# Reading the interface of a minibinder for a TOBE domain-containing protein

The target is a TOBE domain-containing protein from an unclassified Persephonella.

Target sequence: MNKISGEIVEISSSENISLIAVNTGSRILYSLVVETPETAKYLKIGEKIYLLVKETEIALAKDMQSCQTSFLNQINCTVEKIISGKVLSKIVLNCETCQLKSILPSKAIKQMSLKENENVVALIKANEITIMEANG

Starting binder: GKYVLFYDPKKEGSKENKRRARIYTELIKNAKDNDTFIVQYGGKPQISSGKILKSQLEAVIEIYNNDEDDDEDEDEKLEEIVDTVFQLLQ

Here is the predicted structure of the unmutated complex.
């Protein structure tokens, strides 16, 4: 599980769903939650939290110049290490001020010809980031 | 048989998660293909089989066995393996 420290800076809610903007120091990341400020006390501007992201939910792209996507979370990284199995590979990423780990099909890594020290963008859907309260 | 497995990814590094990772790794390795598993990952239950979990465990273990630079202790390694296997069910 990847864990990124941050602070809530914006909340946009409709009925039972909220889009949460979180300042991680290096960039704003977004989490889509089925909670609102009325149903979850921790959902307030200035709250210090952790963003949790599964390794299996981090996609990678290279050469994304001028590409428009629906990924609200795009993090500039370099590939530190690639550990390949037959079916799955683990990629260790240096991402601005944090380290992230991604687990992807080895076929995708081969098709990309991904190598250590390459620049990549980590892509994460807002609904695949969860929030953990930092007070526990 | 039928098994219920608990894993809380928020408690990474805890004595309980390390103990569970050791036990669950051995239990899954020795499972029959038609054994039923209920996996509660962070409190969310998922149903799986011995066949699925054994296949996922093998694929994940292969990554960690291929890491020539790995200096992690065995308990930390098993935690990462089990966490990844349970992520693949989500």
């Amino acid at each position: 599980m990847n864990k990124i420290s941050g602070e809530i800076v914006e909340i946009s809610s409709s009925e039972n769903i909220s889009l949460i903007a979180v300042n991680t120091g290096s960039r704003i990341l977004y989490s889509l939650v089925v909670e609102t400020p009325e149903t979850a006390k921790y959902l307030k501007i200035g709250e210090k939290i952790y963003l949790l992201v599964k390794e299996t939910e981090i996609a990678l792209a290279k050469d994304m110049q001028s590409c428009q996507t629906s990924f609200l979370n795009q993090i500039n990284c370099t590939v530190e290490k690639i550990i390949s199995g037959k079916v799955l590979s683990k990629i260790v990423l240096n991402c601005e001020t944090c380290q992230l780990k991604s687990i992807l099909p080895s076929k995708a890594i081969k098709q990309m010809s991904l190598k250590e020290n390459e620049n990549v963008v980590a892509l994460i859907k807002a609904n695949e980031i969860t929030i953990m309260e930092a007070n526990g | 048989g039928k098994y219920v497995l608990f894993y809380d990814p928020k408690k990474e590094g805890s004595k309980e998660n390390k103990r569970r990772a050791r036990i669950y790794t051995e239990l899954i390795k020795n499972a029959k293909d038609n054994d039923t598993f209920i996996v509660q990952y962070g409190g969310k239950p998922q149903i799986s089989s011995g066949k699925i979990l054994k296949s996922q465990l093998e694929a994940v273990i292969e990554i960690y066995n291929n890491d020539e630079d790995d200096d992690e202790d065995e308990d930390e390694k098993l935690e990462e393996i089990v966490d990844t296997v349970f992520q693949l069910l989500q």

Every structure and every change in binding described here comes from computation, not from measurement.

## Helix 3 and the outlying positions

What happens with D83->F, in helix 3 of the binder? The variant is predicted to bind more weakly than the starting design, which remains the template for further edits. D83 hydrogen-bonds to the backbone of target M1, although it also lies near the like-charged target E55. Phenylalanine cannot make that bond and finds no lasting contact, while binder P9 and K10 lose their packing on target M1 and L52. The bond seems to be worth more than relief from the repulsion.

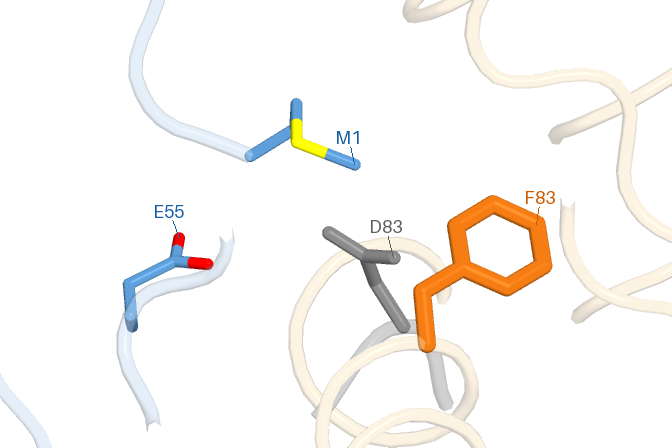
D83->F beside target M1 and E55, with the old side chain in gray, the new one in orange and target residues in blue. These views use one predicted model apiece and draw its polar contacts as dashes; the text counts only contacts that most of the models share.

What about Q46->S, in the binder's strand 3? This design is predicted to bind more tightly and becomes the template. Neither glutamine nor serine has a steady contact with the target. Elsewhere, binder D69 now packs against target K81, so any benefit is probably indirect.

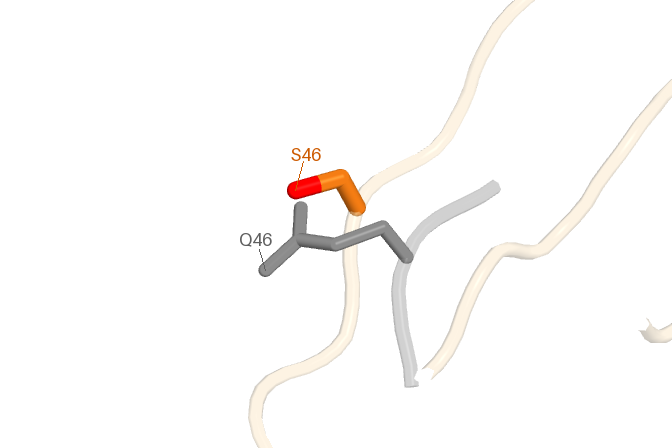
Q46->S, with no target residue near enough to be drawn.

How does the binder respond to D69->W in a loop together with D83->I? Predicted binding is weaker, and both edits are dropped. Tryptophan gives up the salt bridge between D69 and target K81. Isoleucine loses the backbone bond to target M1 and only grazes M1 and E55. Each edit trades a polar interaction for a hydrophobic group with little to rest on, and either could be responsible.

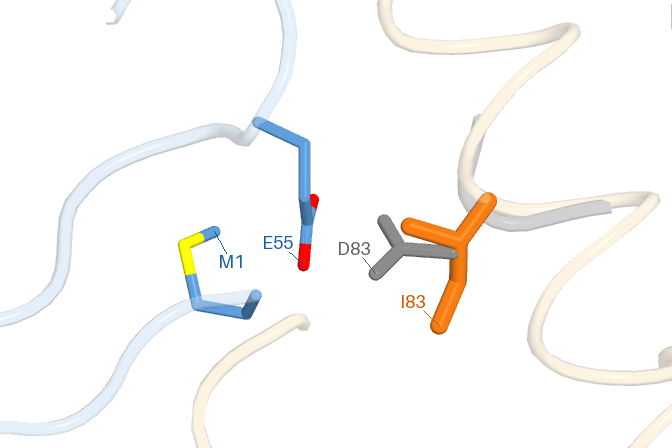
D83->I with target M1 and E55.

What does E72->L do in a binder loop? The design is predicted to bind more tightly, so L72 joins S46 in the template. Position 72 makes no steady contact before or after. Removing a charge from this very acidic stretch might alter the loop's behavior, but the contacts offer no explanation.

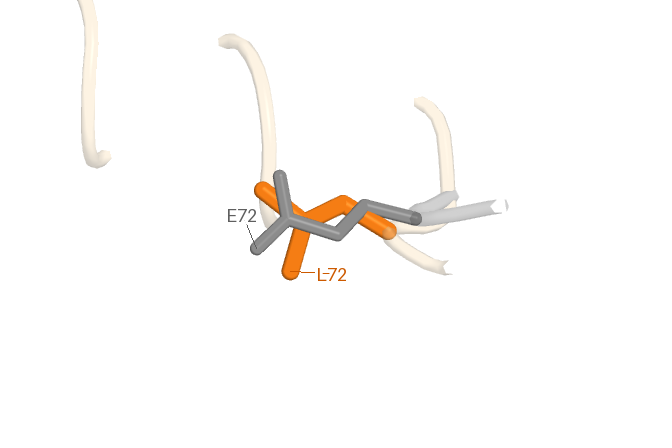
E72->L, with no target residue near enough to be drawn.

## Helix 2 and the region around target M1

How much does I63->V, in the binder's helix 2, matter? The variant is predicted to bind much more weakly and is set aside. I63 packs against target I83, L88 and the long side chain of K90. Valine, one carbon shorter, keeps L88 and K90 but no longer reaches I83, and binder P9 and K10 lose their packing as well. This hydrophobic patch appears to need the fuller side chain, perhaps to seat the whole binder.

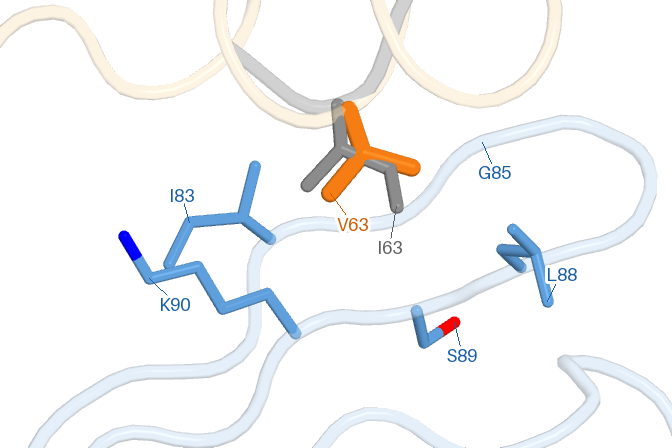
I63->V among target I83, G85, L88, S89 and K90.

What follows from D83->M? Predicted binding is much weaker, and the template keeps its aspartate. Methionine is flexible, yet it settles on nothing, and the bond to the target M1 backbone is gone. As with phenylalanine, binder P9 and K10 come away from target M1 and L52. The aspartate may help hold this whole edge of the interface in place.

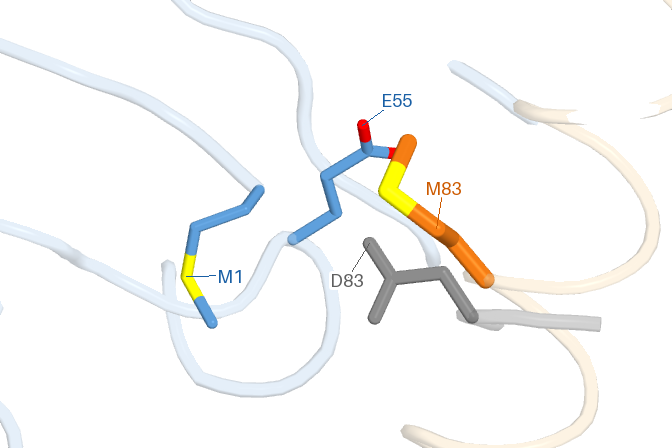
D83->M with target M1 and E55.

What comes of E12->Q, in a binder loop? The design is predicted to bind about as tightly as the template, which stays unchanged. E12 only brushes target M1, and glutamine has no steady contact. Binder I63 and Y64 gain packing on target I103 and K90 respectively, while binder E80 loses its salt bridge to K90. Contacts can evidently shift with no net predicted benefit.

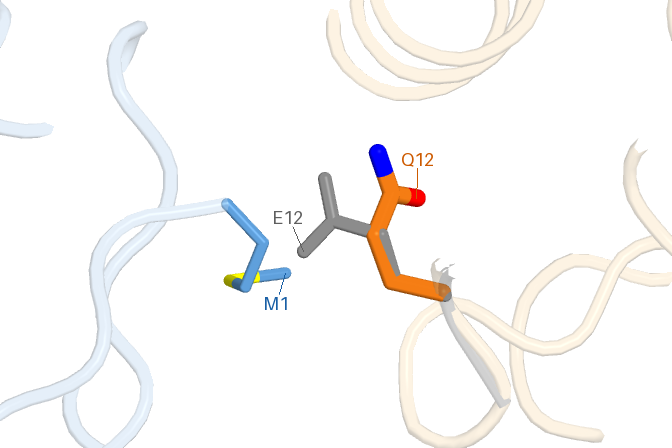
E12->Q near target M1.

And if E12->Q comes with R20->L, in the binder's helix 1? Predicted binding is again essentially level, and neither edit is adopted. Position 20 has no steady target contact as arginine or leucine, and the shifts elsewhere resemble those from E12->Q alone. The charge at position 20 seems to matter little.

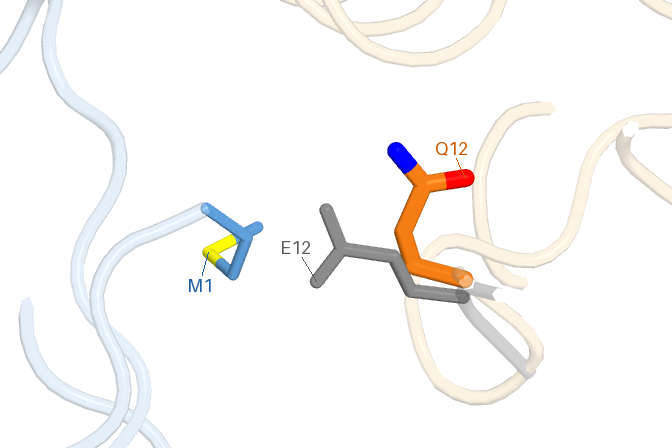
E12->Q near target M1, in the variant that also carries R20->L.

## Target T56 and the loop at target G85

What is the effect of L88->G, in helix 3 of the binder? This variant is predicted to bind much more weakly and is discarded. Binder L88 packs on target T56, and glycine has no side chain to take its place. Binder K10 also loses target L52. Because glycine tends to loosen helices, the cost may include fraying near the neighboring binder Q87.

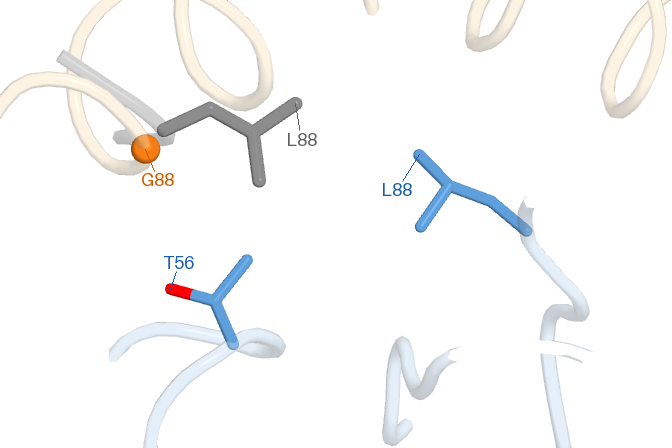
Binder L88->G with target T56 and the target's own L88.

How does E62->D fare in the binder's helix 2? Binding is predicted to be much weaker, so E62 stays. Glutamate lies against target G85 and hydrogen-bonds to the backbone of target K86. With aspartate, the complex can no longer be modelled with confidence, so its new contacts are unknown. The charge is the same, which suggests that the shorter side chain cannot reach that backbone.

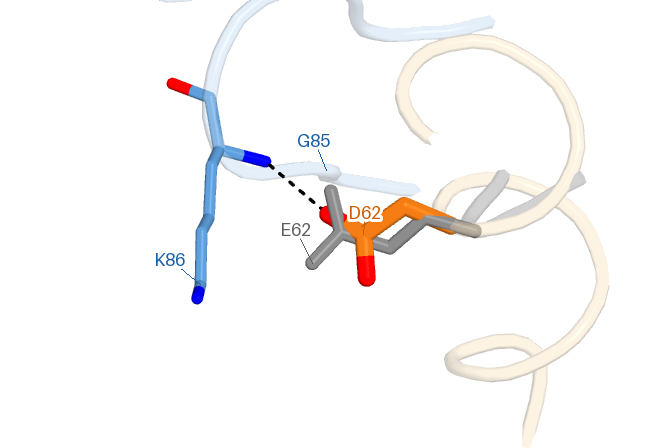
E62->D with target G85 and K86.

What if E62->Q is paired with N66->Q, one turn along the helix? The pair is predicted to bind much more weakly and is not kept. Q62 has glutamate's length but holds neither target G85 nor K86. Q66 packs on target I83 but gives up asparagine's bond to the backbone of target S84. The edits cannot be separated, though with the previous round they suggest that this stretch of backbone needs precisely matched polar partners.

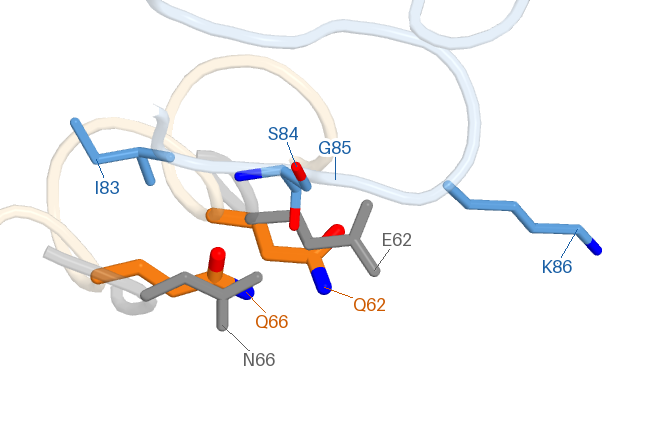
N66->Q and E62->Q with target I83, S84, G85 and K86.

## Around target I103, K90 and K101

What does E12->Q do alongside T84->V, in the binder's helix 3? The design is predicted to bind more tightly, and both edits enter the template. Q12 still has no steady contact, while valine packs on target I103 as threonine did. Since E12->Q alone made no difference on the same template, valine is the likely source of the gain. It replaces a hydroxyl with a methyl group, which should suit a hydrophobic neighbor. The added packing by binder I63 and Y64 also appeared in rounds 7 and 8, so it is unlikely to be the reason.

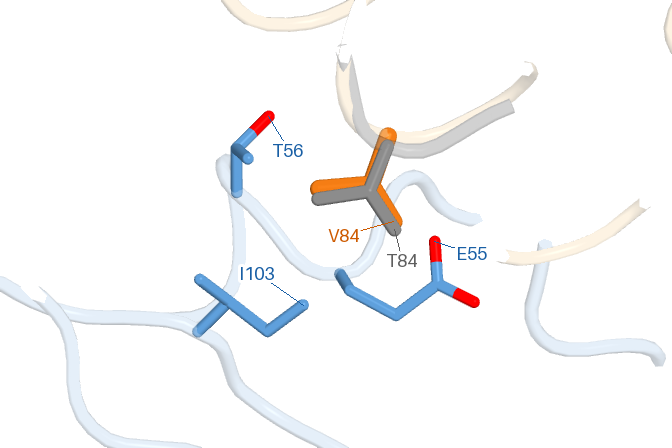
T84->V with target E55, T56 and I103.

How does the binder take I63->D? Predicted binding is much weaker, and isoleucine is retained. In the current template, I63 rests against target L88, S89, K90 and I103. The aspartate variant yields no reliable arrangement of the two proteins. A short, charged group would probably fill this largely hydrophobic site poorly and be costly to bury, even beside a lysine.

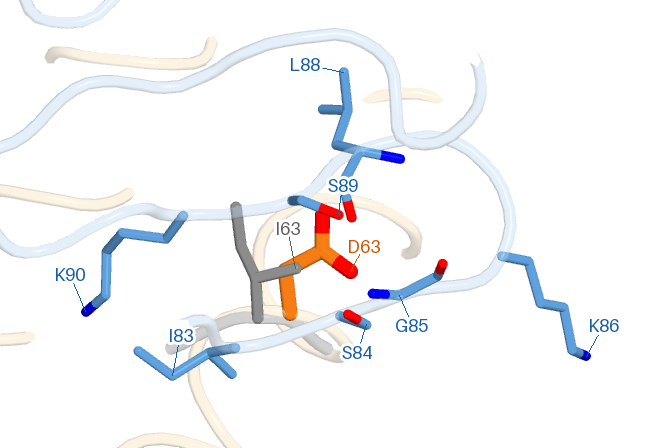
I63->D laid onto the earlier design's pose, with target I83, L88, S89 and K90 among the residues drawn.

What happens when E80->K reverses a charge in the binder's helix 3? The variant is predicted to bind about as well as the template and is not carried forward. E80 forms a salt bridge with target K101 but also sits near the like-charged target E55. Lysine has neither interaction, so the lost attraction and the lost repulsion may roughly cancel.

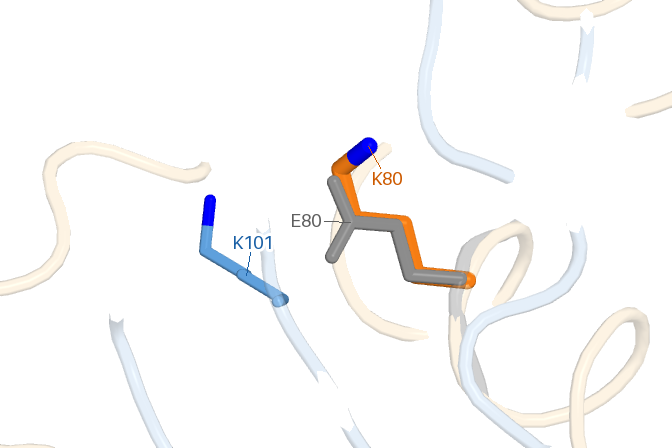
E80->K with target K101.

## Target K54 to T56 and the binder's framework

What results from D83->E combined with Q90->W, at the binder's C-terminus? The design is predicted to bind much more weakly, and both edits are left behind. Glutamate keeps the unfavorable closeness to target E55 and loses the bond to the target M1 backbone. Tryptophan, like the glutamine before it, has only a glancing contact with target K54. The blame cannot be divided, but every replacement of D83 has lost that same bond.

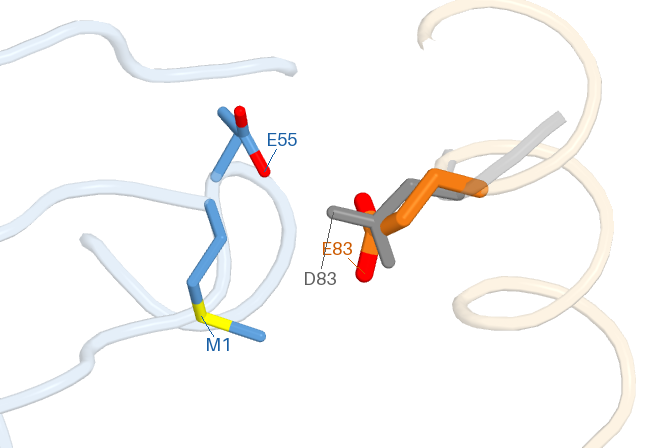
D83->E with target M1 and E55.

What does V4->D change in the binder's strand 1? Predicted binding hardly moves, and the template keeps valine. Neither residue has a steady target contact. Aspartate is generally a poor strand former, so this result should not be read as evidence that the fold is equally stable.

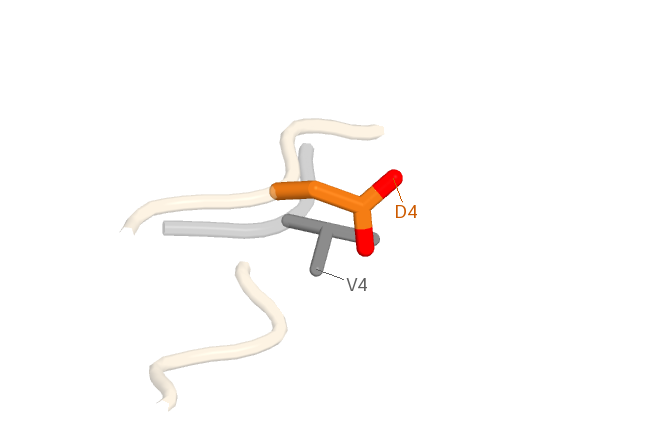
V4->D, with no target residue near enough to be drawn.

How do Y64->G and E80->Y work together in the binder? The combination is predicted to bind more weakly and is passed over. Glycine removes the packing of Y64 on target K90 and I103, and binder I63 and D67 also lose packing on K90. Y80 gives up the salt bridge to target K101 but hydrogen-bonds to target E55 and packs on E55 and K90. Since position 80 tolerated lysine, the missing ring at 64 is the likelier cause, though it is never tested alone.

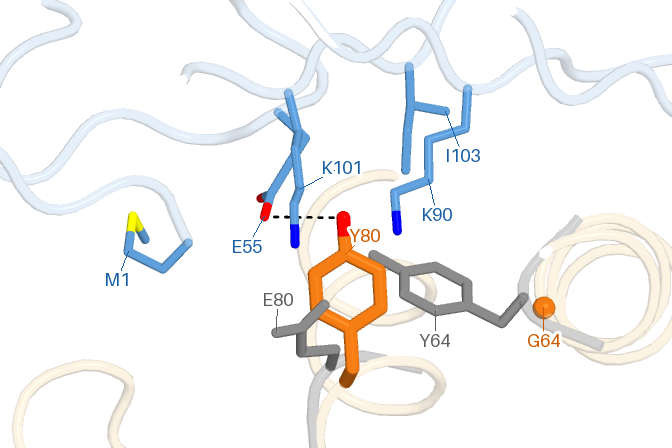
E80->Y and Y64->G with target M1, E55, K90, K101 and I103.

What about Q87->H, in the binder's helix 3, with Q90->H? Binding is predicted to be much weaker, and the template stands. The amide of Q87 both donates and accepts hydrogen bonds, engaging the backbone and side chains of target E55 and T56. Histidine keeps only the packing on target K54, and H90 merely skims K54, as Q90 did. The lost network is the probable cause, although the two edits are not separated.

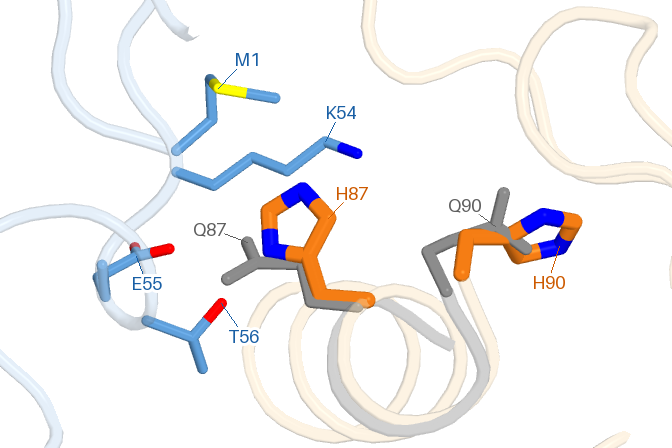
Q87->H and Q90->H with target M1, K54, E55 and T56.

## What the target wants

The best design is the template from round 12, carrying E12->Q, Q46->S, E72->L and T84->V. It is predicted to bind much more tightly than the starting design, and its interface is modelled with confidence.

Final binder: GKYVLFYDPKKQGSKENKRRARIYTELIKNAKDNDTFIVQYGGKPSISSGKILKSQLEAVIEIYNNDEDDDLDEDEKLEEIVDVVFQLLQ

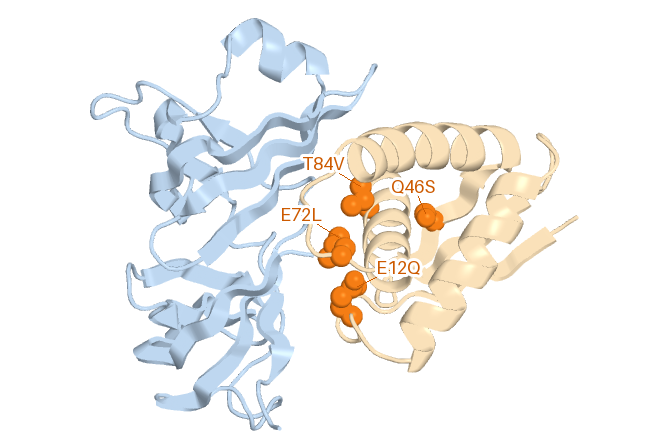
The final complex, with the target in pale blue, the binder in pale orange and side chains that differ from the start as orange spheres.

The predictions favor a hydrophobic center against target L88, K90 and I103. On the binder, that means isoleucine at 63, valine over threonine at 84, and probably a large side chain such as tyrosine at 64. Binder L88 extends the packing to target T56.

Around that center, they favor polar side chains that fit the target's backbone closely: binder E62 for target K86, D83 for target M1, and, on less direct evidence, Q87 for target E55 and T56. Binder positions 4, 12, 20 and 80 look tolerant of the changes tried, while S46 and L72 are favored for reasons the contacts do not reveal.

The predictions argue against shrinking or charging binder position 63, putting glycine in place of packing residues, and replacing D83 with a hydrophobic group. Even conservative swaps deserve caution, since one carbon less at 62 or 63 sharply weakens predicted binding.